Substitutions in a minibinder against a pyridoxamine 5'-phosphate oxidase domain

The target is a bacterial pyridoxamine 5'-phosphate oxidase N-terminal domain-containing protein.

Target sequence: MAQLTPGDVELLTGPHYATVVTLNPDGTPHATVTWIDAEDGHVLVNTAEGRRKARNLRRDPRAAVLVQADPYRWISITGTAVAAETGPVAEAHIDALSRRYDGRPWTPVDGQVRVRFRIRPDRIVRYG

Starting minibinder: SEERPLTPEERMQAIGAYVALLSMRGESDEKIEKFMKLVPKKMKEKGGGQFTSLSEIYKFLEKIAEKS

This is the structural model for those sequences.
Amino acid sequence: MAQLTPGDVELLTGPHYATVVTLNPDGTPHATVTWIDAEDGHVLVNTAEGRRKARNLRRDPRAAVLVQADPYRWISITGTAVAAETGPVAEAHIDALSRRYDGRPWTPVDGQVRVRFRIRPDRIVRYG
Amino acid sequence: SEERPLTPEERMQAIGAYVALLSMRGESDEKIEKFMKLVPKKMKEKGGGQFTSLSEIYKFLEKIAEKS
């Protein structure tokens, strides 16, 4: 099993966007650029129920996360979603991310259910 | 002519998808690192990484992956 270094955590908890990749039912990749986080040796992805990545992860927990600090410094994390957290913890987390990336609190969207996936790193490849 | 290059977000999505595919297929760490190193170098050689379609960047990345 791979472990996040302090340098990895700095990239994941800073203002950098990440590419999160999940697997569609036919095995093709679905990739989105999103806010990212890390906690307790895990990568955290906050999204909404019903989105493609959420449906994909609930079916097939394999995920990859690519973070690029600059064109010549990147990390790639392949991992497994080991938890899907909803309710107050997911709401507090998206609010924290909104403050980090946009400088303002999260505005809840009527009818939207936030979910935070907790991804255990299985493999980390670094360039730079 | 009026070209619309892919946004940085679109390029990052394509690169991330390719890295993920290599990793999930079990390619060696060395090959994946080599791919990640080659991408910015090859983009610079192509004139700064301007792409006008996802098909164009996927073909470009495929060539890099074949050489990594």
């Amino acid at each position: 099993m791979a472990q996040l270094t302090p340098g990895d955590v700095e990239l994941l908890t800073g203002p950098h966007y990440a590419t999160v990749v999940t697997l569609n039912p036919d095995g093709t990749p679905h990739a989105t650029v999103t806010w990212i986080d890390a906690e307790d040796g895990h990568v955290l992805v906050n999204t909404a129920e019903g989105r493609r990545k959420a449906r994909n992860l609930r079916r097939d927990p394999r995920a990859a996360v690519l973070v690029q600090a600059d064109p010549y410094r990147w990390i790639s994390i392949t991992g497994t979603a080991v938890a899907a957290e909803t309710g107050p913890v997911a709401e507090a987390h998206i609010d924290a991310l909104s403050r980090r990336y946009d400088g303002r609190p999260w505005t809840p969207v009527d009818g939207q259910v936030r979910v935070r996936f907790r991804i255990r790193p299985d493999r980390i490849v670094r360039y730079g | 002519s009026e070209e619309r290059p892919l946004t940085p977000e679109e390029r990052m999505q394509a690169i991330g998808a390719y890295v993920a595919l290599l990793s999930m297929r079990g390619e060696s760490d060395e090959k994946i690192e080599k791919f990640m190193k080659l991408v910015p170098k090859k983009m610079k050689e192509k004139g700064g990484g301007q792409f006008t379609s996802l098909s164009e960047i996927y073909k470009f990345l495929e060539k890099i992956a074949e050489k990594s």

All structures and binding effects here are predictions from computer-built interfaces, not measurements.

The first round makes Q13Y, A17F, K37I and P40V. On the binder's first helix, Gln13 lies against target Ala31, Thr32 and Val33, and Ala17 against Pro29; on the second, Lys37 meets target Tyr127, and Pro40 meets Pro71 and Tyr72. The modelled interaction gets much weaker, with no reliable placement of the binder. The added rings may crowd the first helix.

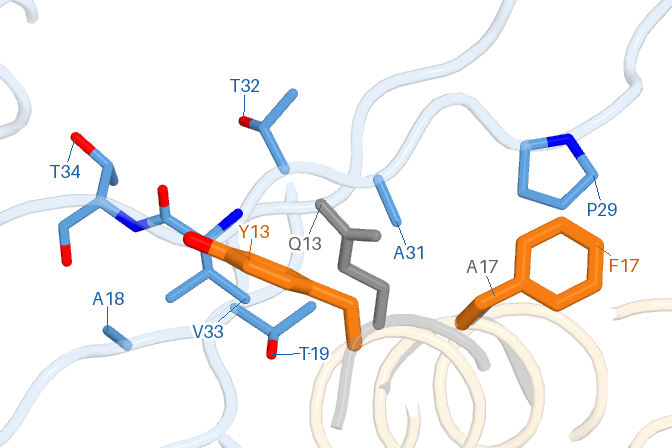
Q13Y and A17F on the earlier pose near target Pro29 and Val33, with old side chains gray, new ones orange and target residues blue. Throughout, dashed lines are the polar contacts of just the one model drawn; a bond that most other predictions lack is treated as absent in the text.

Round two combines M12T, L21K and K37V. Binder Met12 touches target Ala18 and Val33 and has a backbone hydrogen bond with Thr19; Leu21 covers target Pro29, and Lys37 Tyr127. This is expected to hurt badly. No dependable pose emerges, perhaps because threonine and valine, branched close to the backbone, suit helices poorly.

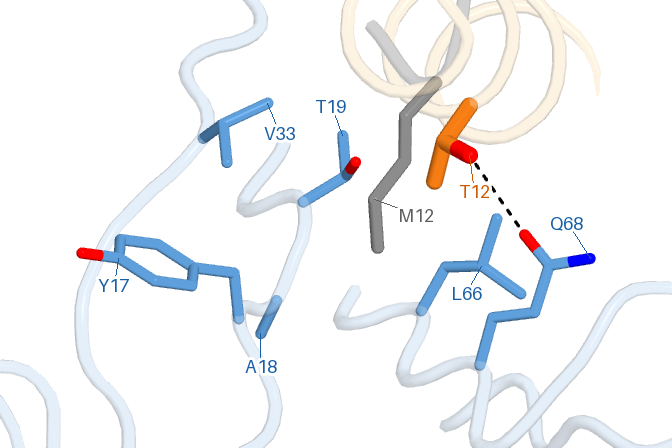
M12T beside target Ala18, Thr19 and Val33.

Next come S23A, G26L and K44I. Binder Ser23 hydrogen-bonds to target Thr78 and, through backbone, Arg123; loop residue Gly26 grazes that arginine, and Lys44 grazes target Tyr72. Predicted binding weakens sharply and the placement becomes uncertain. Replacing a flexible glycine could strain the loop.

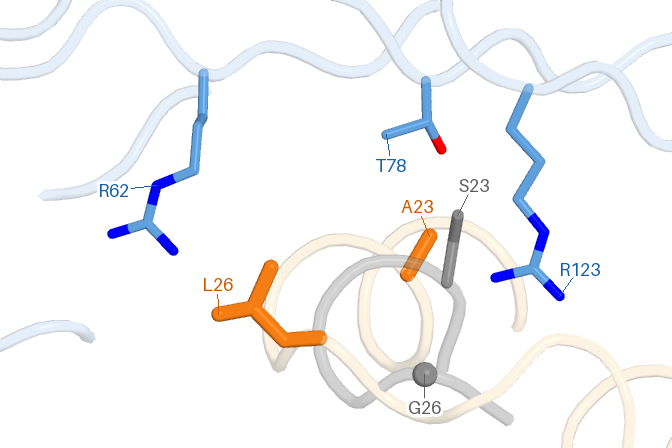
S23A and G26L near target Thr78 and Arg123.

Round four tests S23Q, D29W, E33Y and K37W. Beside Ser23's bonds, binder Asp29 forms a salt bridge with target Arg123 and touches Val125, while Glu33 skims target Val125 and Arg126, and Lys37 meets Tyr127. The set is predicted to weaken binding greatly, leaving no trustworthy pose. Losing the charge pair and crowding the second helix are both plausible causes.

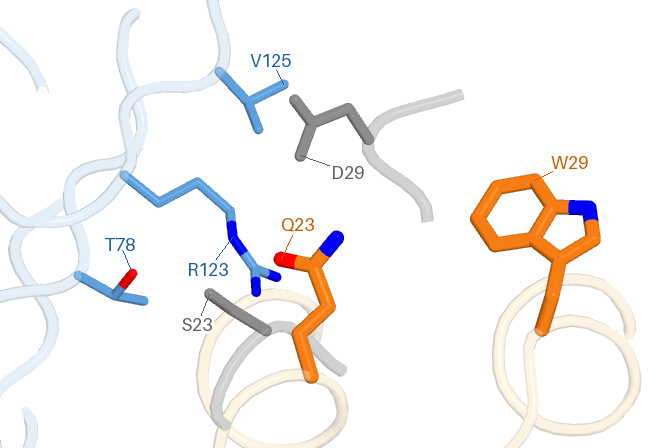
S23Q and D29W with target Thr78, Arg123 and Val125.

Round five introduces Q13E, I15L and E33R. Binder Gln13 rests on target Ala31 to Val33, Ile15 rests on Trp74, and Glu33 only brushes Val125 and Arg126. The modelled interaction gets much stronger, and all three substitutions enter the baseline. Glu13 keeps the old contacts and adds a hydrogen bond to the target's Val33 backbone. Arg33 lies against target Trp74 and Tyr127 and bonds to the Arg126 backbone, while Leu15 merely grazes Leu66 and Gln68.

These new bonds may anchor both helices, since glutamate can accept a bond from an exposed backbone amide and arginine can donate to a carbonyl. No substitution is isolated, however. The gain comes despite binder Ser23 losing target Thr78, Met36 losing Ser76, and Pro40 losing Tyr72.

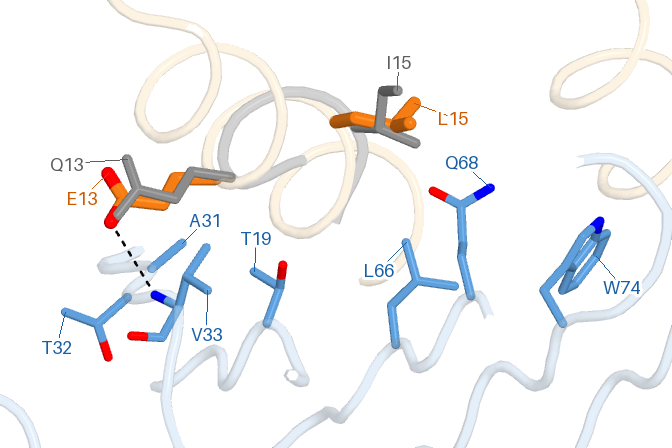
Q13E and I15L among target Ala31, Val33, Leu66 and Trp74.

On this baseline, round six makes M24Y, D29L and I32Q. Binder Met24 contacts target Leu23 and Ala63, Asp29 pairs with Arg123, and Ile32 covers Val125. The combination is expected to hurt severely, and no pose is credible. It removes the salt bridge and puts a polar group against valine, either of which could matter.

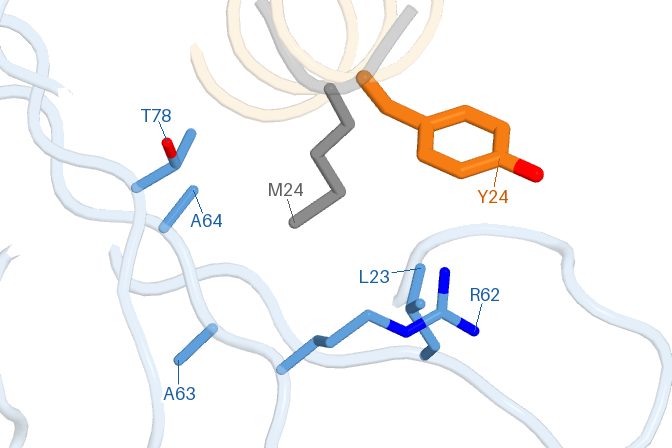
M24Y on the earlier pose, near target Leu23, Arg62 and Ala63.

In round seven, E9V, L21K and I32V alter binder residues touching target Val33, Pro29 and Val125, respectively. The modelled interaction gets weaker. Both valines retain their partners, but Lys21 makes no lasting contact. Uncovering the nonpolar Pro29 ring may outweigh new contacts from binder Met24, Met36 and Pro40 to target Arg62, Val125 and Trp74.

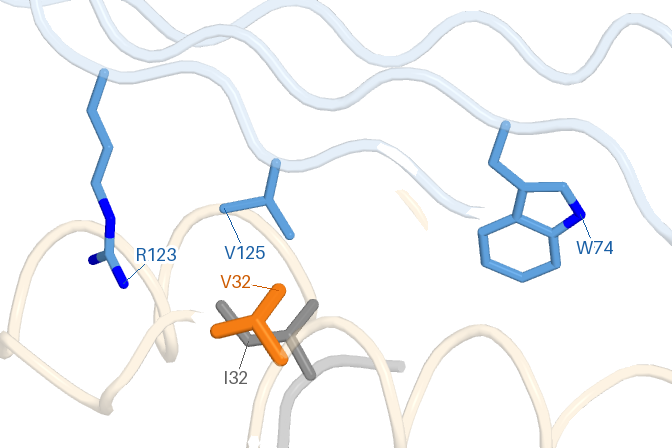
I32V beside target Trp74, Arg123 and Val125.

Round eight brings E9Y, A20V, S28A and M36F. Binder Glu9 meets target Val33, Ala20 sits on Val21, Ser28 skims Arg123, and Met36 lies on Gln68 and Trp74. A large loss of binding is predicted, with the pose unresolved. Positions 20 and 36 may lack room for bulkier, stiffer side chains.

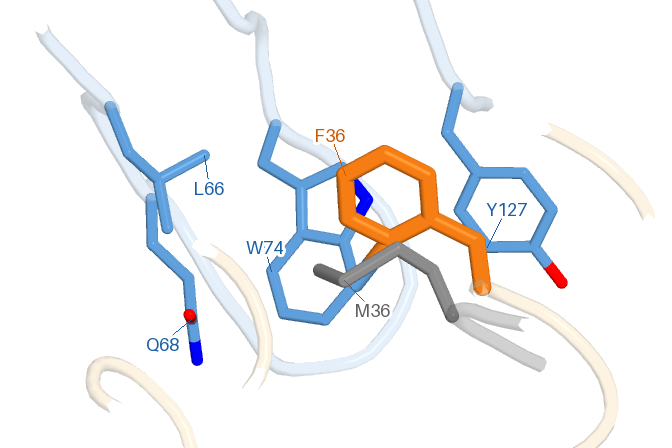
M36F among target Leu66, Gln68 and Trp74.

L21V, S23Q, G26W and M36K follow. Binder Leu21 covers target Pro29, Ser23 and Gly26 adjoin Arg123, and Met36 contacts Gln68 and Trp74. These are expected to hurt greatly. The binder finds no settled position, possibly because lysine brings charge to a partly buried site.

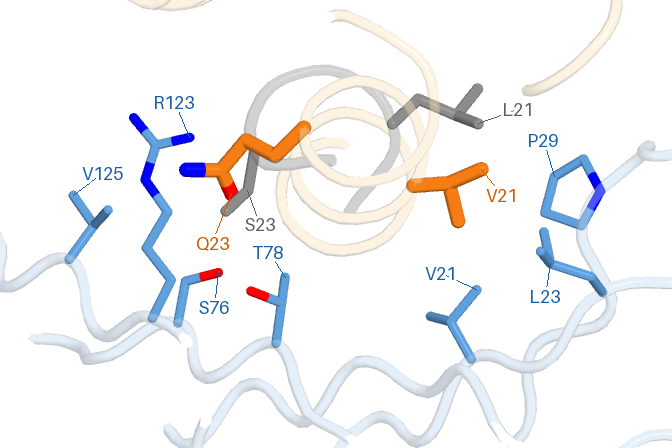
S23Q and L21V near target Pro29, Thr78 and Arg123.

Round ten applies E13Q, L15K, R33E and Y58F. Binder Glu13 and Arg33 bond to the target backbone, while Leu15 grazes target Leu66 and Gln68, and third-helix Tyr58 grazes Pro29. The modelled interaction becomes far weaker and loses its defined pose. Positions 13 and 33 revert to residues that lacked those bonds, a likely contributor.

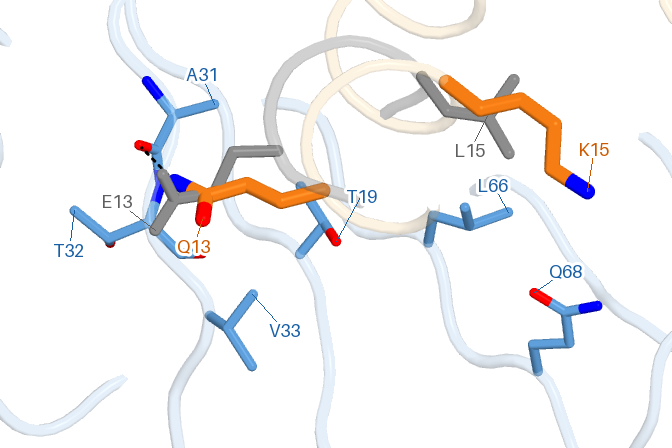
E13Q and L15K near target Val33, Leu66 and Gln68.

Round eleven uses A20W, E27W, D29K and I32V. Binder Ala20 faces target Val21, Glu27 has a backbone hydrogen bond with Arg123, Asp29 pairs with that arginine, and Ile32 touches Val125. Binding is predicted to weaken drastically, with no clear pose. Lysine could repel Arg123, and tryptophan probably overfills position 20.

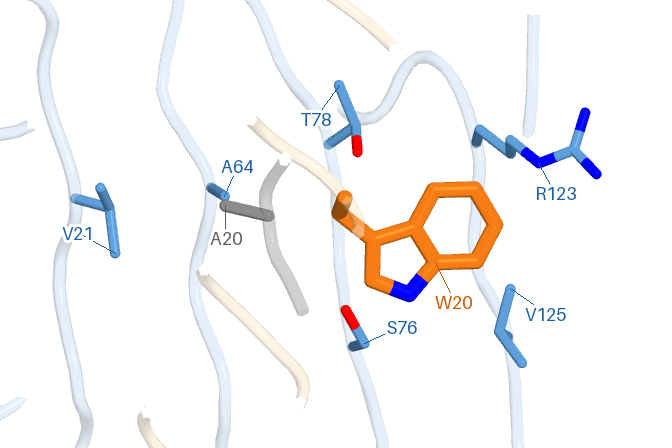
A20W with target Val21, Ala64 and Ser76.

Round twelve makes E13D, A20S and L22V. Binder Glu13 bonds to the target's Val33 backbone, Ala20 contacts Val21, and Leu22 brushes Arg123. The expected harm is large. The binder adopts a different pose, with Asp13 on target Leu66, Ser20 just reaching Thr78, and Val22 free of steady contact. Aspartate may be too short to preserve glutamate's bond.

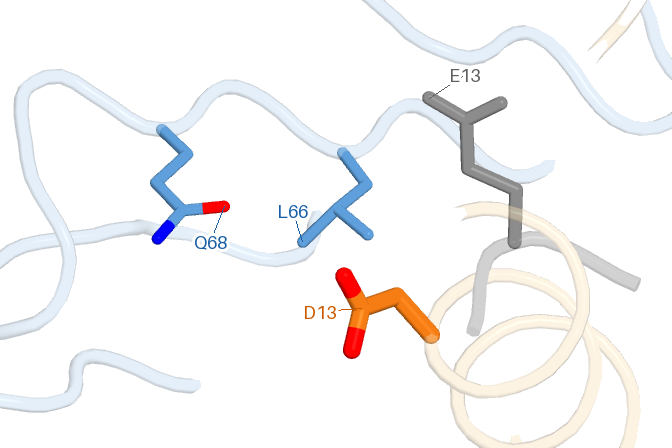
E13D near target Leu66 and Gln68, with the old binder laid onto the new pose.

M12L, L15R and R33Q come next. Binder Met12 lightly touches target Thr19 and Val33, Leu15 skims Leu66 and Gln68, and Arg33 engages Trp74, Arg126 and Tyr127. The modelled interaction weakens greatly, and no convincing pose remains. Glutamine may lack arginine's reach along the aromatic rings.

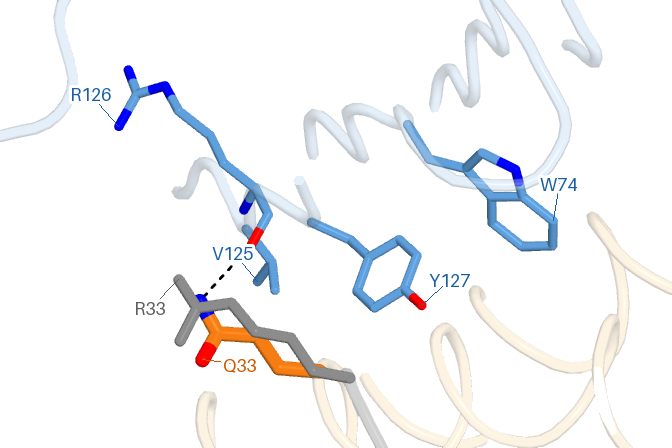
R33Q beside target Trp74, Arg126 and Tyr127.

Round fourteen tries E9Y, L21P, M24L and E27K, at binder residues contacting target Val33, Pro29, Leu23 with Ala63, and Arg123, respectively. These are predicted to weaken binding severely. The placement is unreliable; proline probably disrupts the first helix, and lysine adds positive charge near Arg123.

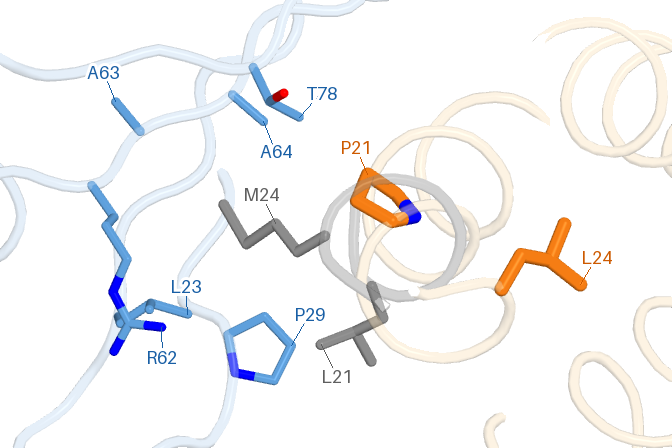
M24L and L21P on the earlier pose, near target Leu23, Pro29 and Ala63.

Round fifteen combines E13R, A20V and S23G. Binder Glu13 holds the target's Val33 backbone, Ala20 meets Val21, and Ser23 has its backbone bond with Arg123. The set is expected to hurt substantially, giving no firm pose. Arginine cannot accept a hydrogen bond as glutamate does, and glycine may loosen the helix.

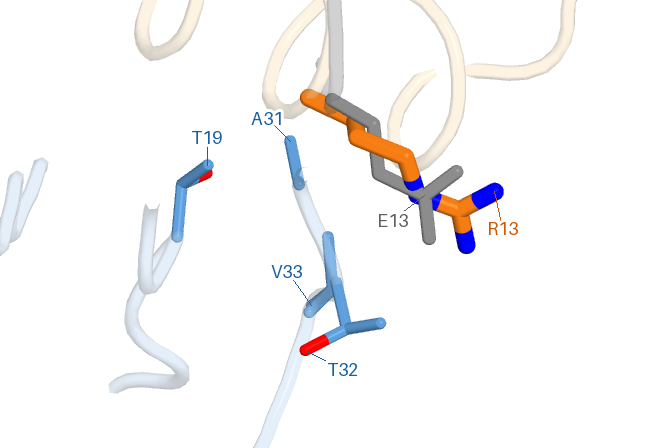
E13R against target Ala31, Thr32 and Val33.

Round sixteen makes P8E, S23M, K37L and P40A. Binder Pro8 and Pro40 have no steady partners, Ser23 has only its Arg123 bond, and Lys37 touches target Tyr127. The substitutions are predicted to strengthen binding, and all join the baseline. Met23 retains the bond and spreads across target Ser76, Ile77, Thr78, Arg123 and Val125. Leu37 contacts target Tyr72 and Tyr127, Ala40 grazes Pro71, and Glu8 stays clear.

Binder Leu15 and Arg33 also gain target Leu66 and Val125, respectively, while Met24 loses Ala63. A long, flexible, nonpolar side chain plausibly covers the strands better than the small or polar residues tried at 23. Leu37 and the removal of helical prolines could share the credit.

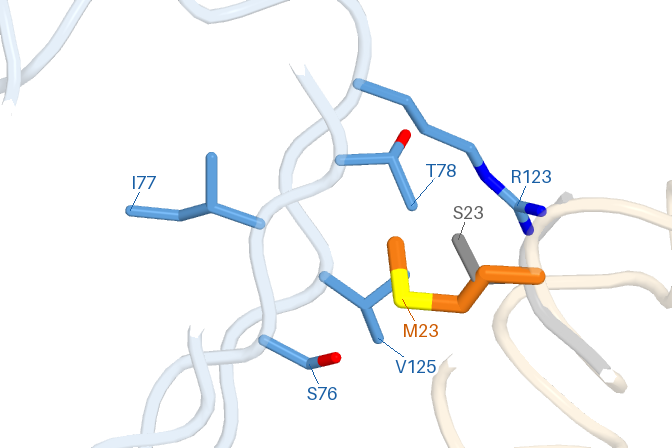
S23M across target Ser76, Ile77, Thr78, Arg123 and Val125.

Round seventeen tests E13Q, L21Y, E27Y and M36V. Binder Glu13 bonds to target Val33, Leu21 covers Pro29, Glu27 bonds to Arg123, and Met36 spans Leu66, Gln68 and Trp74. The modelled interaction gets much weaker, without a secure pose. Gln13 may again forfeit the backbone bond, and valine may fall short of methionine's partners.

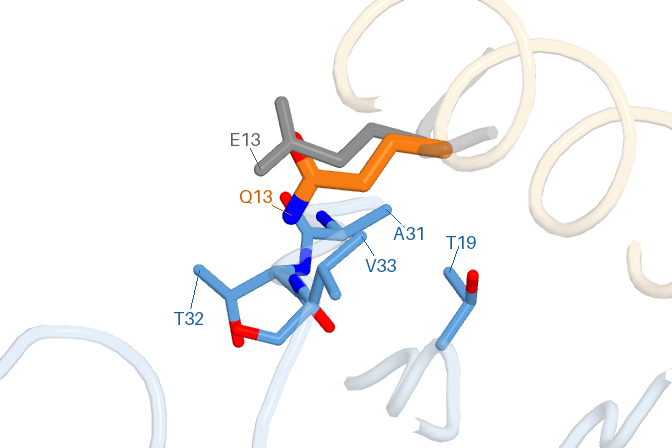
E13Q on the earlier pose, beside target Ala31, Thr32 and Val33.

Round eighteen introduces M12Q, G16A, M24F and K46A. Binder Met12 contacts target Thr19 and Val33, Gly16 skims Thr19, Val21 and Leu66, Met24 touches Leu23, and Lys46 has no steady partner. Predicted binding is essentially unchanged, so the baseline stands. Gln12 keeps target Val33 and bonds to Gln68, Ala16 meets Thr19 and Leu66, Phe24 shifts to Arg62 and Thr78, and Ala46 remains free. Losses, including binder Leu15's contact with target Leu66, may offset these gains.

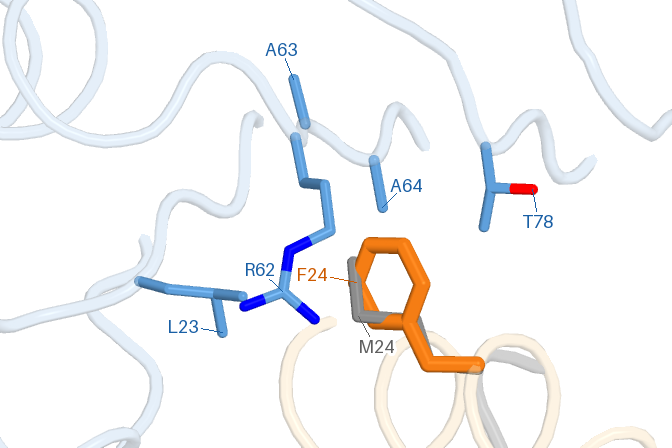
M24F among target Leu23, Arg62 and Thr78.

The best design comes from round sixteen and is predicted to bind far more strongly than the start. It carries P8E, Q13E, I15L, S23M, E33R, K37L and P40A.

Final minibinder: SEERPLTEEERMEALGAYVALLMMRGESDEKIRKFMLLVAKKMKEKGGGQFTSLSEIYKFLEKIAEKS

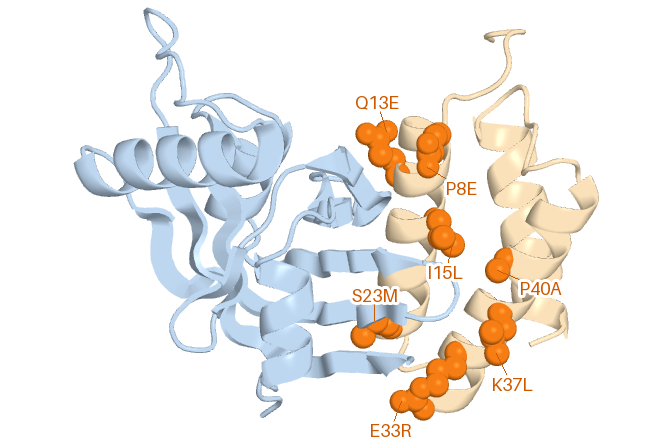
The final complex, with target pale blue, binder pale orange and side chains that differ from the start as orange spheres.

The predictions favor two helices covering the target's strands with nonpolar side chains, secured by polar anchors. Those anchors are binder Glu13 at the target's Val33 backbone, Arg33 at the Arg126 backbone beside Trp74 and Tyr127, and Asp29 opposite Arg123. The favored packing places small Ala17 and Ala20 against target Pro29 and Val21, Leu21 on Pro29, Met23 across Ser76 to Thr78, Ile32 on Val125, Met36 on Trp74, and Leu37 against Tyr72 and Tyr127. Because substitutions came in groups, individual preferences remain inferences. The predictions disfavor bulk at binder positions 17 and 20, positive charge facing target Arg123, proline within the first helix's contact face, and replacing the polar anchors.